Student: The target is a Roadblock/LAMTOR2 domain-containing protein from Agaricomycetes, and the binder is an antibody Fv with a heavy chain (HC) and a light chain (LC), each numbered straight through from its first residue.

Target sequence: MTDTAPARSSFVPPNSSSTNNAPTSADISPELTQTLSMLSTHRSVLGYILLAHPMHSTGVSIIRSSGVVFDGDSGKKYAGMIAKIIETVREGVEEIGEEDEVKFMRIRTKRHEIMISPDDKYLLAVLHDPSS

Starting binder: VH: QVQLQQSDAELVKPGASVKISCKASGYSFDNYSIHWVKQKPEQGLEWIGYINLSDGEAKYNEKFKGKATLTADKSSSTAYMQLNSLTSEDSAVYFCKMIYEPYWGQGTTLTVSS VL: DIVMTQSQKFMSTSLGNRVSVTCKASQNVIDLLAWFQQKPGQSPKTLIYSASTRNSGVPDRFTGSGSGTDFTLTINNVQSEDLAEYFCQQLRFLPLTFGGGTKLEIK

Here is the predicted structure of the unmutated complex.
């Protein structure tokens, strides 16, 4: 589905009463914007992808991304993988400790490392080369 | 299948500006970037920059900052590259492309001649 | 800037043969490497991305290999339509630099 068709819903002013709106790029705080900019300059970072947290969106919603690795269909595939991994691990963590939650995850593969940092609004994933 | 259609060849005088377009069709408009590449006759390829069509963010080869400006119109799925203060060194064929798609745009030939 | 070196500018071969085009990066680009084919008078076509992944519509006789700094595009069973120039491009560090190209001639 084309959730990126010049986001027509994002150009219609929402009323202030909605509690179920998914975050958009316009909702990104100045602090997060600065963090994303800093990530883009780090030599070891191949890219980042910022997703709306699954509680705020049906399906997988990419808010912002950087780096060739996350462009187009590749970004969609990573977004789907990240969402699935987070949900699976969240379920496992909940089984061990009621009300526990994932704050940070690091996954190193043969090729690179993915760091995932969920919060209330977003999932931020960073792909980087740990050997550089 | 994804198709990239570029604007027609341009013949311009030194000092002028030109705006080259690249219209994308045949794909969903989800987080795609358009890359721009310069090719001079009998020479290699030079990467100019890219623009993300979903959020309008652009990244540039430092060599082309000030020379090239990348913009996009989401509603028409069109990316634009404006080249300023043209000199004979800007005479080249300019291509647009997406990273993962097999076919590039057909190229736009720019000739800067006094 | 990352320098991408294709040491052979010209190669000549016969139909049915195997040929290898090499590309060396001045720094580690992992597998973020693409190969392009440009036939005379045409725009380039992306053959391989991620060092070894064939794009749709690319024949199996085109094979990409390598990682880090050394990469190879291998063409098996060379056909007459493979007459082209072949370029590599690294996709890790801006600017996304290209190799100088290798022209393949078919006898």
């Amino acid at each position: 589905m084309t959730d990126t068709a010049p986001a027509r819903s994002s150009f219609v002013p929402p009323n202030s009463s909605s509690t179920n709106n998914a975050p958009t790029s316009a909702d990104i705080s100045p602090e997060l914007t600065q963090t994303l900019s800093m990530l883009s300059t780090h030599r070891s970072v191949l890219g980042y992808i910022l997703l709306a947290h699954p509680m705020h969106s049906t399906g997988v919603s990419i808010i912002r991304s950087s780096g060739v690795v996350f462009d187009g269909d590749s970004g969609k595939k990573y977004a789907g993988m990240i969402a699935k991994i987070i949900e699976t691990v969240r379920e496992g963590v909940e089984e061990i400790g009621e009300e526990d939650e994932v704050k940070f995850m690091r996954i190193r593969t043969k090729r690179h490392e993915i760091m995932i940092s969920p919060d209330d609004k977003y999932l931020l994933a960073v792909l980087h080369d740990p050997s550089s | 299948q994804v198709q990239l259609q570029q604007s027609d060849a341009e013949l311009v005088k030194p000092g002028a500006s030109v705006k080259i377009s690249c219209k994308a069709s045949g794909y969903s408009f989800d987080n795609y970037s358009i890359h721009w590449v310069k090719q001079k006759p009998e020479q290699g390829l030079e990467w100019i920059g890219y623009i993300n069509l979903s959020d309008g963010e652009a990244k540039y080869n430092e060599k082309f900052k000030g020379k090239a400006t990348l913009t996009a119109d989401k509603s028409s799925s069109t990316a634009y590259m404006q080249l300023n203060s043209l000199t004979s060194e800007d005479s080249a064929v300019y291509f647009c492309k997406m990273i993962y798609e097999p076919y590039w745009g057909q190229g736009t030939t720019l000739t800067v001649s006094s | 800037d990352i320098v991408m070196t294709q040491s052979q500018k010209f190669m000549s071969t016969s139909l049915g043969n195997r040929v290898s085009v090499t590309c060396k990066a001045s720094q580690n680009v992992i597998d973020l490497l693409a190969w392009f084919q440009q036939k005379p008078g045409q725009s380039p076509k992306t053959l391989i991305y991620s060092a070894s992944t064939r794009n749709s519509g690319v024949p199996d006789r085109f094979t990409g290999s390598g990682s880090g700094t050394d990469f190879t595009l291998t063409i098996n069973n060379v056909q007459s339509e493979d007459l082209a120039e072949y370029f590599c491009q690294q996709l890790r560090f801006l600017p996304l630099t290209f190799g100088g190209g290798t022209k393949l001639e078919i006898k």

None of the binders here was ever made or tested; structures and binding effects alike are computer predictions.

Student: The first round makes three edits: N31D in the first HC loop, D55N in the second HC loop and L96T in the third LC loop. How does the design fare?

Tutor: Predicted binding is much weaker, so the starting design remains the running best. HC Asn31 hydrogen-bonds to target Ser65 and to the backbone of target Phe70, and its own backbone pairs with that of target Gly72. HC Asp55 and LC Leu96 make only slight contact, with target Arg64 and Val68. The edited version has no reliable modelled placement, so there are no new contacts to compare. D55N does remove a negative charge near a positive arginine, which may hurt, but the three edits can't be separated.

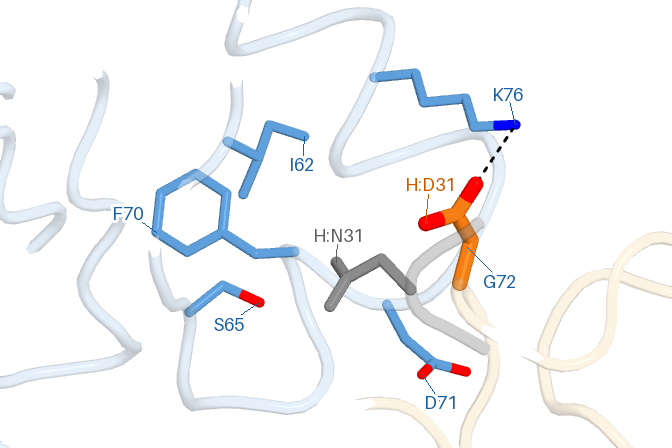
HC N31D, with the old side chain in gray, the new one in orange and target residues including Ser65, Phe70 and Gly72 in blue. The close-ups each come from a single predicted structure, whose polar contacts are dashed; the discussion ignores those that don't recur across predictions.

Student: Next come F29S in the first HC loop, D31Y in the first LC loop and S50V in the second LC loop. What happens?

Tutor: This version is predicted to bind better and becomes the running best. LC Asp31 had a salt bridge with target Arg111. Tyr31 gives that up, but lies against target Arg111 and His112 and hydrogen-bonds to His112. LC Val50 now makes a backbone hydrogen bond to Arg111, and HC Ser29 touches target Gly72, where Phe29 had no steady contact. The binder also shifts, costing HC Asn31 its bond to the Phe70 backbone and HC Tyr32 its contacts with Gly72 and Asp73. A plausible reason for the gain is that tyrosine offers both an aromatic face and a polar group to this Arg-His patch, though the round doesn't isolate it.

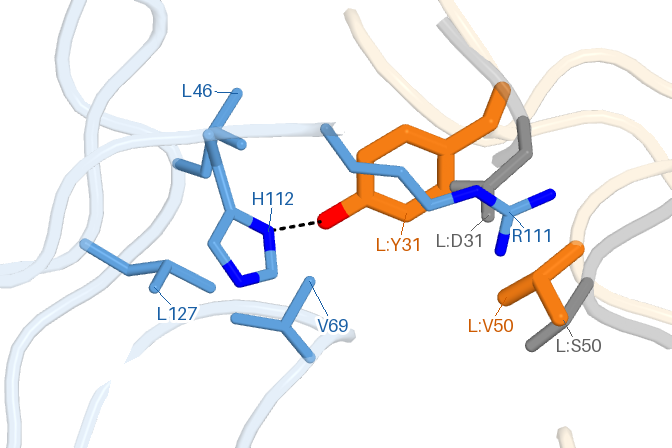
LC D31Y and S50V, drawn with target residues including Arg111 and His112.

Student: Now S28E and Y32L in the first HC loop, with Y100L in the third. Does losing two tyrosines matter?

Tutor: Predicted affinity increases again, and all three edits are carried forward. HC Glu28 has no steady contact, just like the serine before it, and Leu32 only grazes target Asp71 and Gly72, as Tyr32 did. The clearest local change is at 100: Tyr100 hydrogen-bonded to the backbone of target Val68 and touched Ser74, whereas Leu100 rests on Val68. Nearby, HC Tyr27 gains a hydrogen bond to target Asp73, HC Ser29 gains one to the Gly72 backbone, and HC Ile99 reaches Asp71. Leucine probably suits Val68 because both are nonpolar, but the credit belongs to the set.

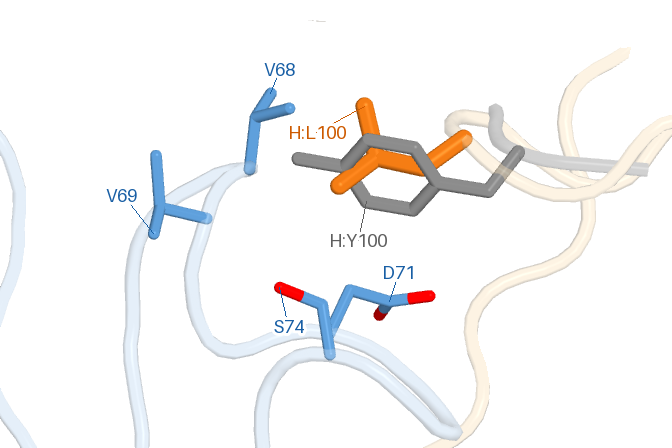
HC Y100L, drawn with target Val68, Val69, Asp71 and Ser74.

Student: The following round combines I99L in the third HC loop, L32R in the first LC loop and R92Y in the third LC loop. What is the result?

Tutor: Much weaker predicted binding, so the running best stands. In it, LC Arg92 forms a salt bridge with target Asp129 and hydrogen-bonds to Ser132 and the backbone of Arg43. HC Ile99 packs against target Val68 and Asp71, while LC Leu32 lightly touches Leu46 and Val69. Again the edited binder has no dependable modelled position. Tyrosine carries no positive charge to pair with Asp129, so R92Y is a reasonable suspect, though not a proven one.

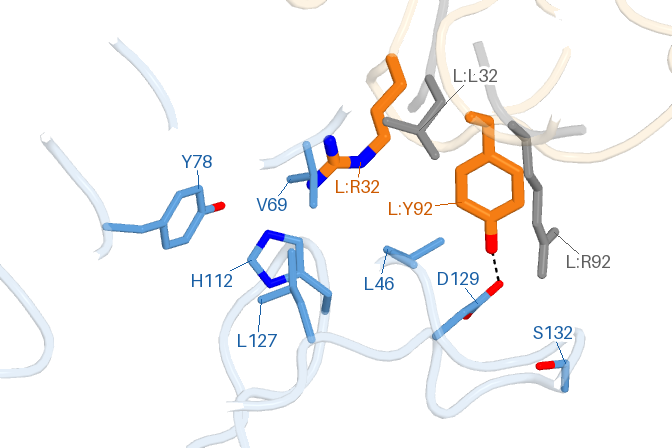
LC R92Y and L32R, drawn with target residues including Leu46, Asp129 and Ser132.

Student: Then S29F and I99L in HC, with Y31D in LC. Two of these restore starting residues. Where does that lead?

Tutor: To a large predicted loss; none of the three is kept. Before the edits, HC Ser29 contacts target Gly72 and hydrogen-bonds to its backbone, HC Ile99 covers Val68 and Asp71, and LC Tyr31 engages Arg111 and His112. Afterwards the model can't place the binder with confidence. Aspartate could match the charge of Arg111, but it lacks tyrosine's aromatic surface, which may be part of the problem. How much each edit contributes is unknown.

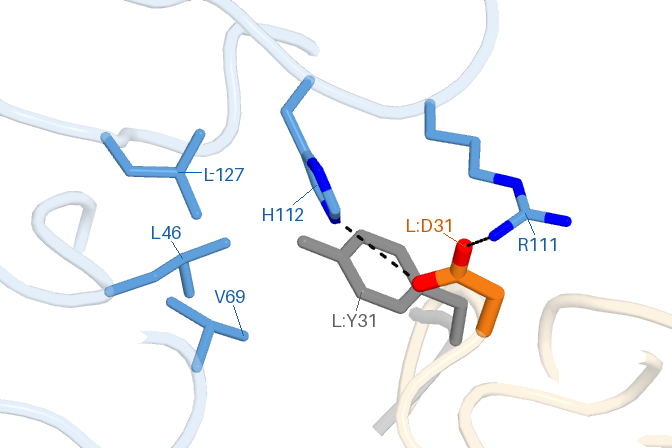
LC Y31D, drawn with target residues including Leu46, Arg111 and His112.

Student: A single edit this time: F93Q, in the third LC loop. What does it do?

Tutor: It is predicted to bind worse, and Phe93 stays. That phenylalanine packs against target Arg43; Gln93 makes no steady contact with the target. HC Ser29 also loses its hydrogen bond to the Gly72 backbone. The likely reason is the loss of an aromatic ring that can lie against the arginine.

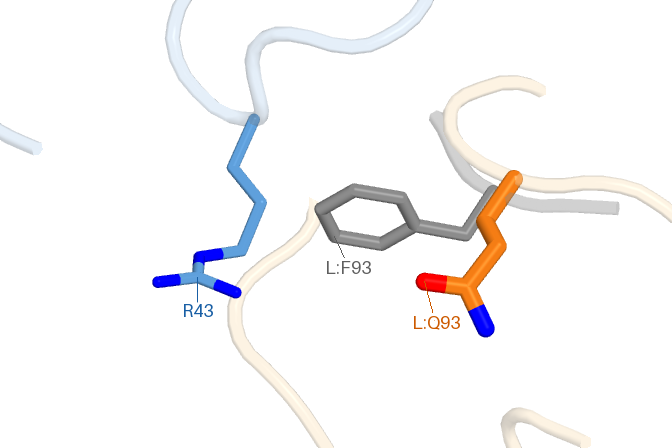
LC F93Q, drawn with target Arg43.

Student: Another single edit, V50Q, in the second LC loop. Does the side chain matter if the backbone makes the bond?

Tutor: Apparently it does, since predicted binding is weaker and Val50 is kept. Yet the backbone hydrogen bond to target Arg111 survives with Gln50, and HC Leu100 even gains contact with target Val69. The listed contacts don't explain the drop.

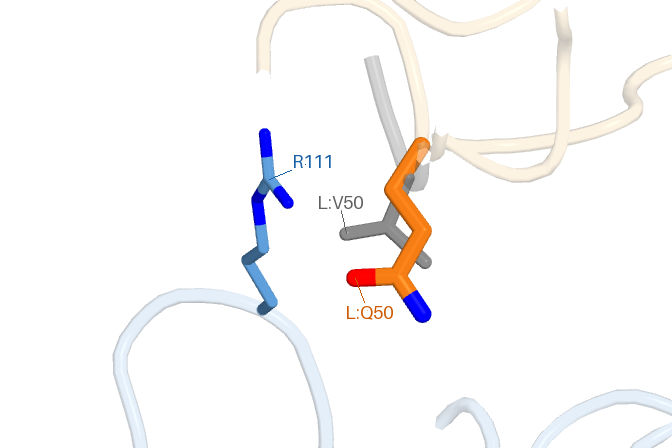
LC V50Q, drawn with target Arg111.

Student: Now L32Y in the first HC loop, which puts the starting tyrosine back. How does it compare?

Tutor: Predicted affinity increases, and Tyr32 joins the running best. The contacts offer no explanation: both residues only skim target Asp71 and Gly72, and two hydrogen bonds elsewhere disappear, from HC Ser29 to the Gly72 backbone and from LC Gln27 to Arg43. What the round does show is that Y32L isn't needed for the earlier gain it came with.

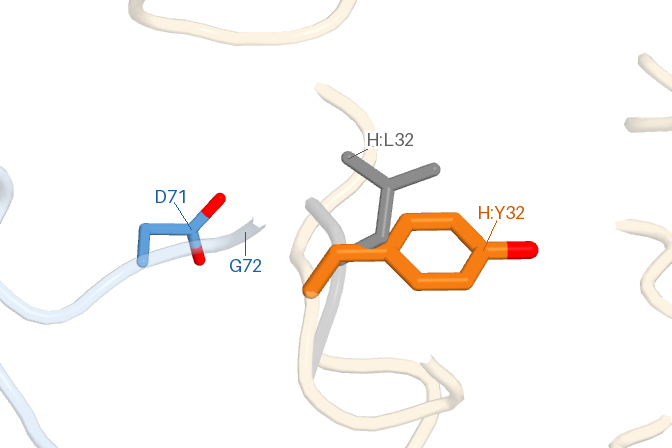
HC L32Y, drawn with target Asp71 and Gly72.

Student: Three HC edits follow: Y27V in the first loop, then I99L and L100I in the third. They look conservative at 99 and 100. Are they?

Tutor: The combination isn't: predicted binding is much weaker, and the running best is unchanged. HC Tyr27 packs on target Gly72 and Asp73 and hydrogen-bonds to Asp73 through both side chain and backbone of that residue; Val27 has no steady contact. Leu99 keeps Val68 but loses Asp71, and Ile100 only brushes Val68 and Ser74, where Leu100 packed firmly on Val68. Valine can't replace tyrosine's polar group, a probable part of the loss, but the round doesn't divide the blame.

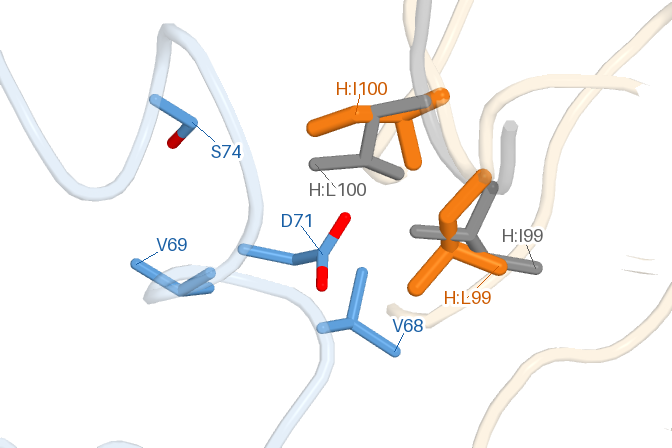
HC I99L and L100I, drawn with target Val68, Val69, Asp71 and Ser74.

Student: Next, I99N in HC is paired with Y31F and F93L in LC. What comes of it?

Tutor: A large predicted loss, and nothing is carried forward. HC Asn99 still touches Asp71 and gains a hydrogen bond to the Val68 backbone, but no longer packs on Val68. LC Phe31 stays against Arg111 and His112 and adds Leu46, without the bond to His112. LC Leu93 loses Phe93's hold on Arg43. Elsewhere, HC Asn31 leaves target Ile62 and LC Arg92 loses its bond to Ser132. Leucine is nonpolar but not aromatic, perhaps a poorer partner for Arg43; the edits remain entangled.

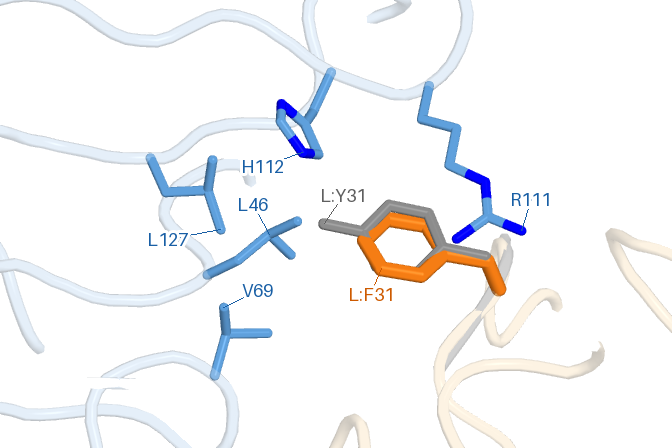
LC Y31F, drawn with target residues including Leu46, Arg111 and His112.

Student: Here the edits are S33K in the first HC loop, E101Y in the third, and S52D in the second LC loop. Does the added charge help?

Tutor: Not in this company: the set is predicted to bind much worse, and the running best holds. LC Asp52 does form a salt bridge with target Arg111, and HC Tyr101 keeps the hydrogen bond to the Asp73 backbone while adding contacts with Gly72 and Asp73. But HC Ser33 had hydrogen bonds to Asp71 from both its backbone and its side chain, and Lys33 merely grazes Asp71 and Ser65. HC Tyr27 also loses its contacts with Gly72 and Asp73. Lysine's opposite charge evidently didn't secure Asp71 here, possibly because it is much bulkier than serine.

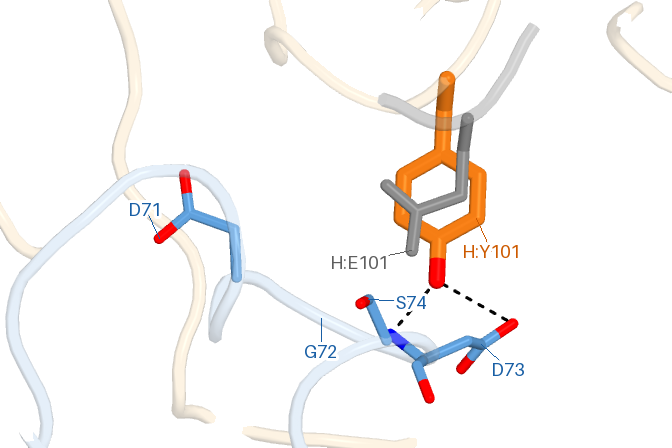
HC E101Y, drawn with target Asp71, Gly72, Asp73 and Ser74.

Student: Back to LC position 31, with one edit: Y31L. What changes?

Tutor: Predicted binding is much weaker, so Tyr31 stays. Leu31 still packs on target Arg111 but loses His112 altogether. The damage spreads in the model: LC Arg92 loses Asp129 and Ser132, and LC Phe93 leaves Arg43. Leucine has neither the aromatic ring nor the polar group, which probably accounts for the lost His112 contact.

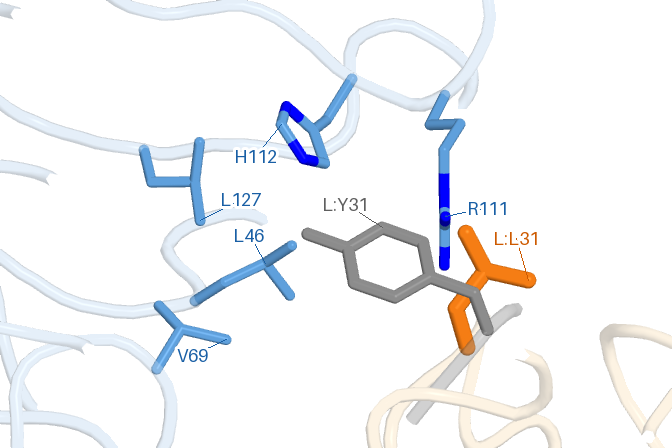
LC Y31L, drawn with target residues including Arg111 and His112.

Student: And Y31F on its own, which keeps the ring and removes only the hydroxyl?

Tutor: That too costs a great deal of predicted affinity, and it isn't adopted. Phe31 still packs on Arg111 and His112, but the hydrogen bond to His112 is gone, the binder shifts, and LC Arg92 loses its bond to Ser132. Since the hydroxyl is the only atom group removed, tyrosine's polar end appears to matter as well as its ring.

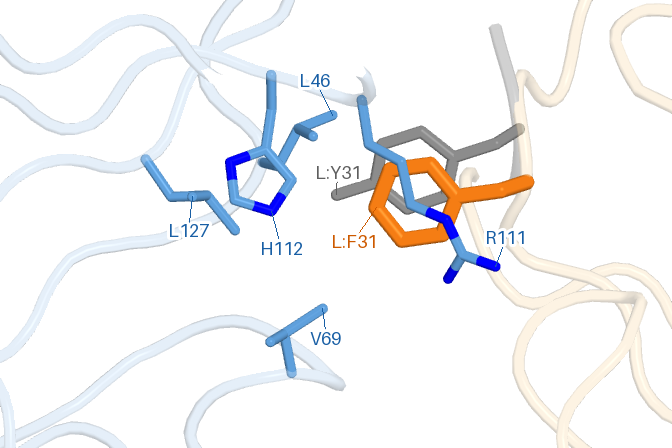
LC Y31F, drawn with target residues including Arg111 and His112.

Student: The same position again, now cut back to a methyl group: Y31A. How does that fare?

Tutor: It is predicted to bind far worse, leaving the running best in place. Ala31 has no steady target contact, and LC Val50 loses its backbone hydrogen bond to Arg111. Alanine is probably just too small to cover this patch.

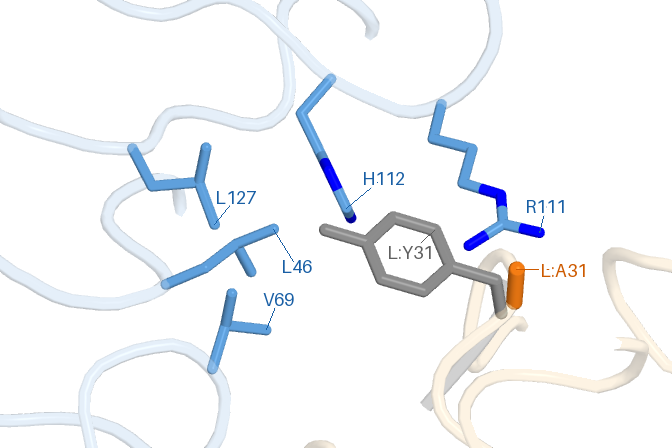
LC Y31A, drawn with target residues including Arg111 and His112.

Student: One more single edit, S33V in the first HC loop. Serine and valine are close in size, so what is the effect?

Tutor: A large drop in predicted affinity, and Ser33 is retained. Val33 packs on target Asp71, but both hydrogen bonds to it vanish. HC Asn31 also loses Ile62. A nonpolar side chain likely makes a poor partner for a charged aspartate.

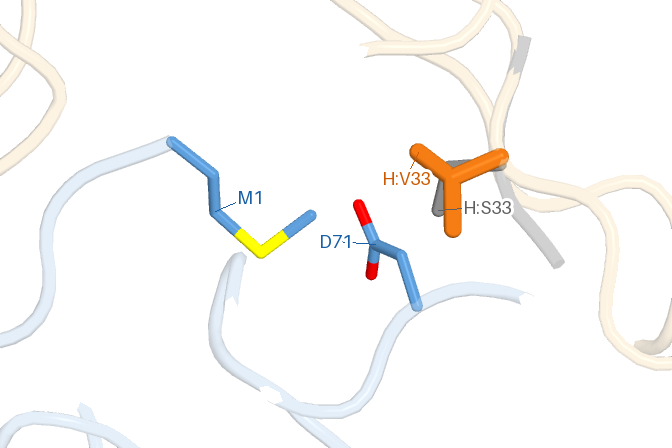
HC S33V, drawn with target Met1 and Asp71.

Student: So which design finishes as the overall best?

Tutor: The one from the L32Y round, predicted to bind far better than the start. It differs by S28E, F29S and Y100L in HC, plus D31Y and S50V in LC; HC Tyr32 is back to its starting identity.

Final binder: VH: QVQLQQSDAELVKPGASVKISCKASGYESDNYSIHWVKQKPEQGLEWIGYINLSDGEAKYNEKFKGKATLTADKSSSTAYMQLNSLTSEDSAVYFCKMILEPYWGQGTTLTVSS VL: DIVMTQSQKFMSTSLGNRVSVTCKASQNVIYLLAWFQQKPGQSPKTLIYVASTRNSGVPDRFTGSGSGTDFTLTINNVQSEDLAEYFCQQLRFLPLTFGGGTKLEIK

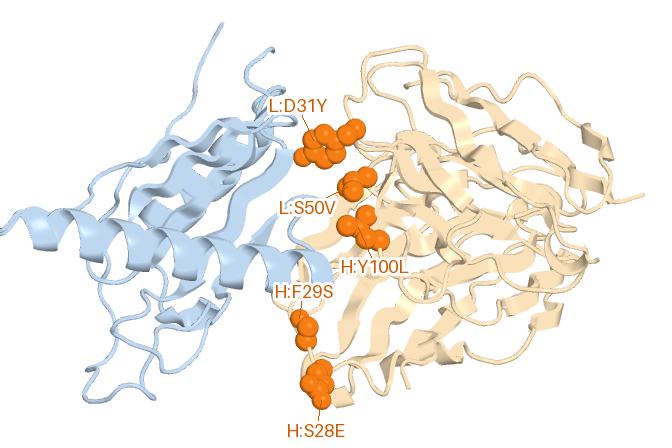
The whole final complex, with the target in pale blue, the binder in pale orange and the side chains that differ from the start as orange spheres.

Student: What does this target want from a binder, then?

Tutor: The predictions most clearly favor tyrosine at LC 31, against Arg111 and His112. Phenylalanine, leucine and alanine each fail there alone, so both ring and hydroxyl seem worth keeping; aspartate lost only in company. At HC 33 they favor a small polar serine facing Asp71: valine alone is much worse, and lysine appeared only in a losing set. LC 93 favors an aromatic residue on Arg43, with glutamine worse by itself and leucine untested alone. LC 50 prefers valine to glutamine, and HC 32 prefers tyrosine to leucine, both for reasons the contacts don't reveal.

Other advice is more tentative, because the edits came in groups. Keeping HC Tyr27 by Gly72 and Asp73, and LC Arg92 paired with Asp129, looks prudent. So does a nonpolar surface over Val68 from HC Ile99 and Leu100; even leucine at 99 appeared only in losing sets. HC Asn31, with its bonds to Ser65 and Gly72, also looks worth preserving. The predictions advise against trading away polar contacts with Asp71 or the aromatic cover on Arg111 and His112, and against assuming that one new salt bridge, like the one from LC Asp52, will make up for losses elsewhere.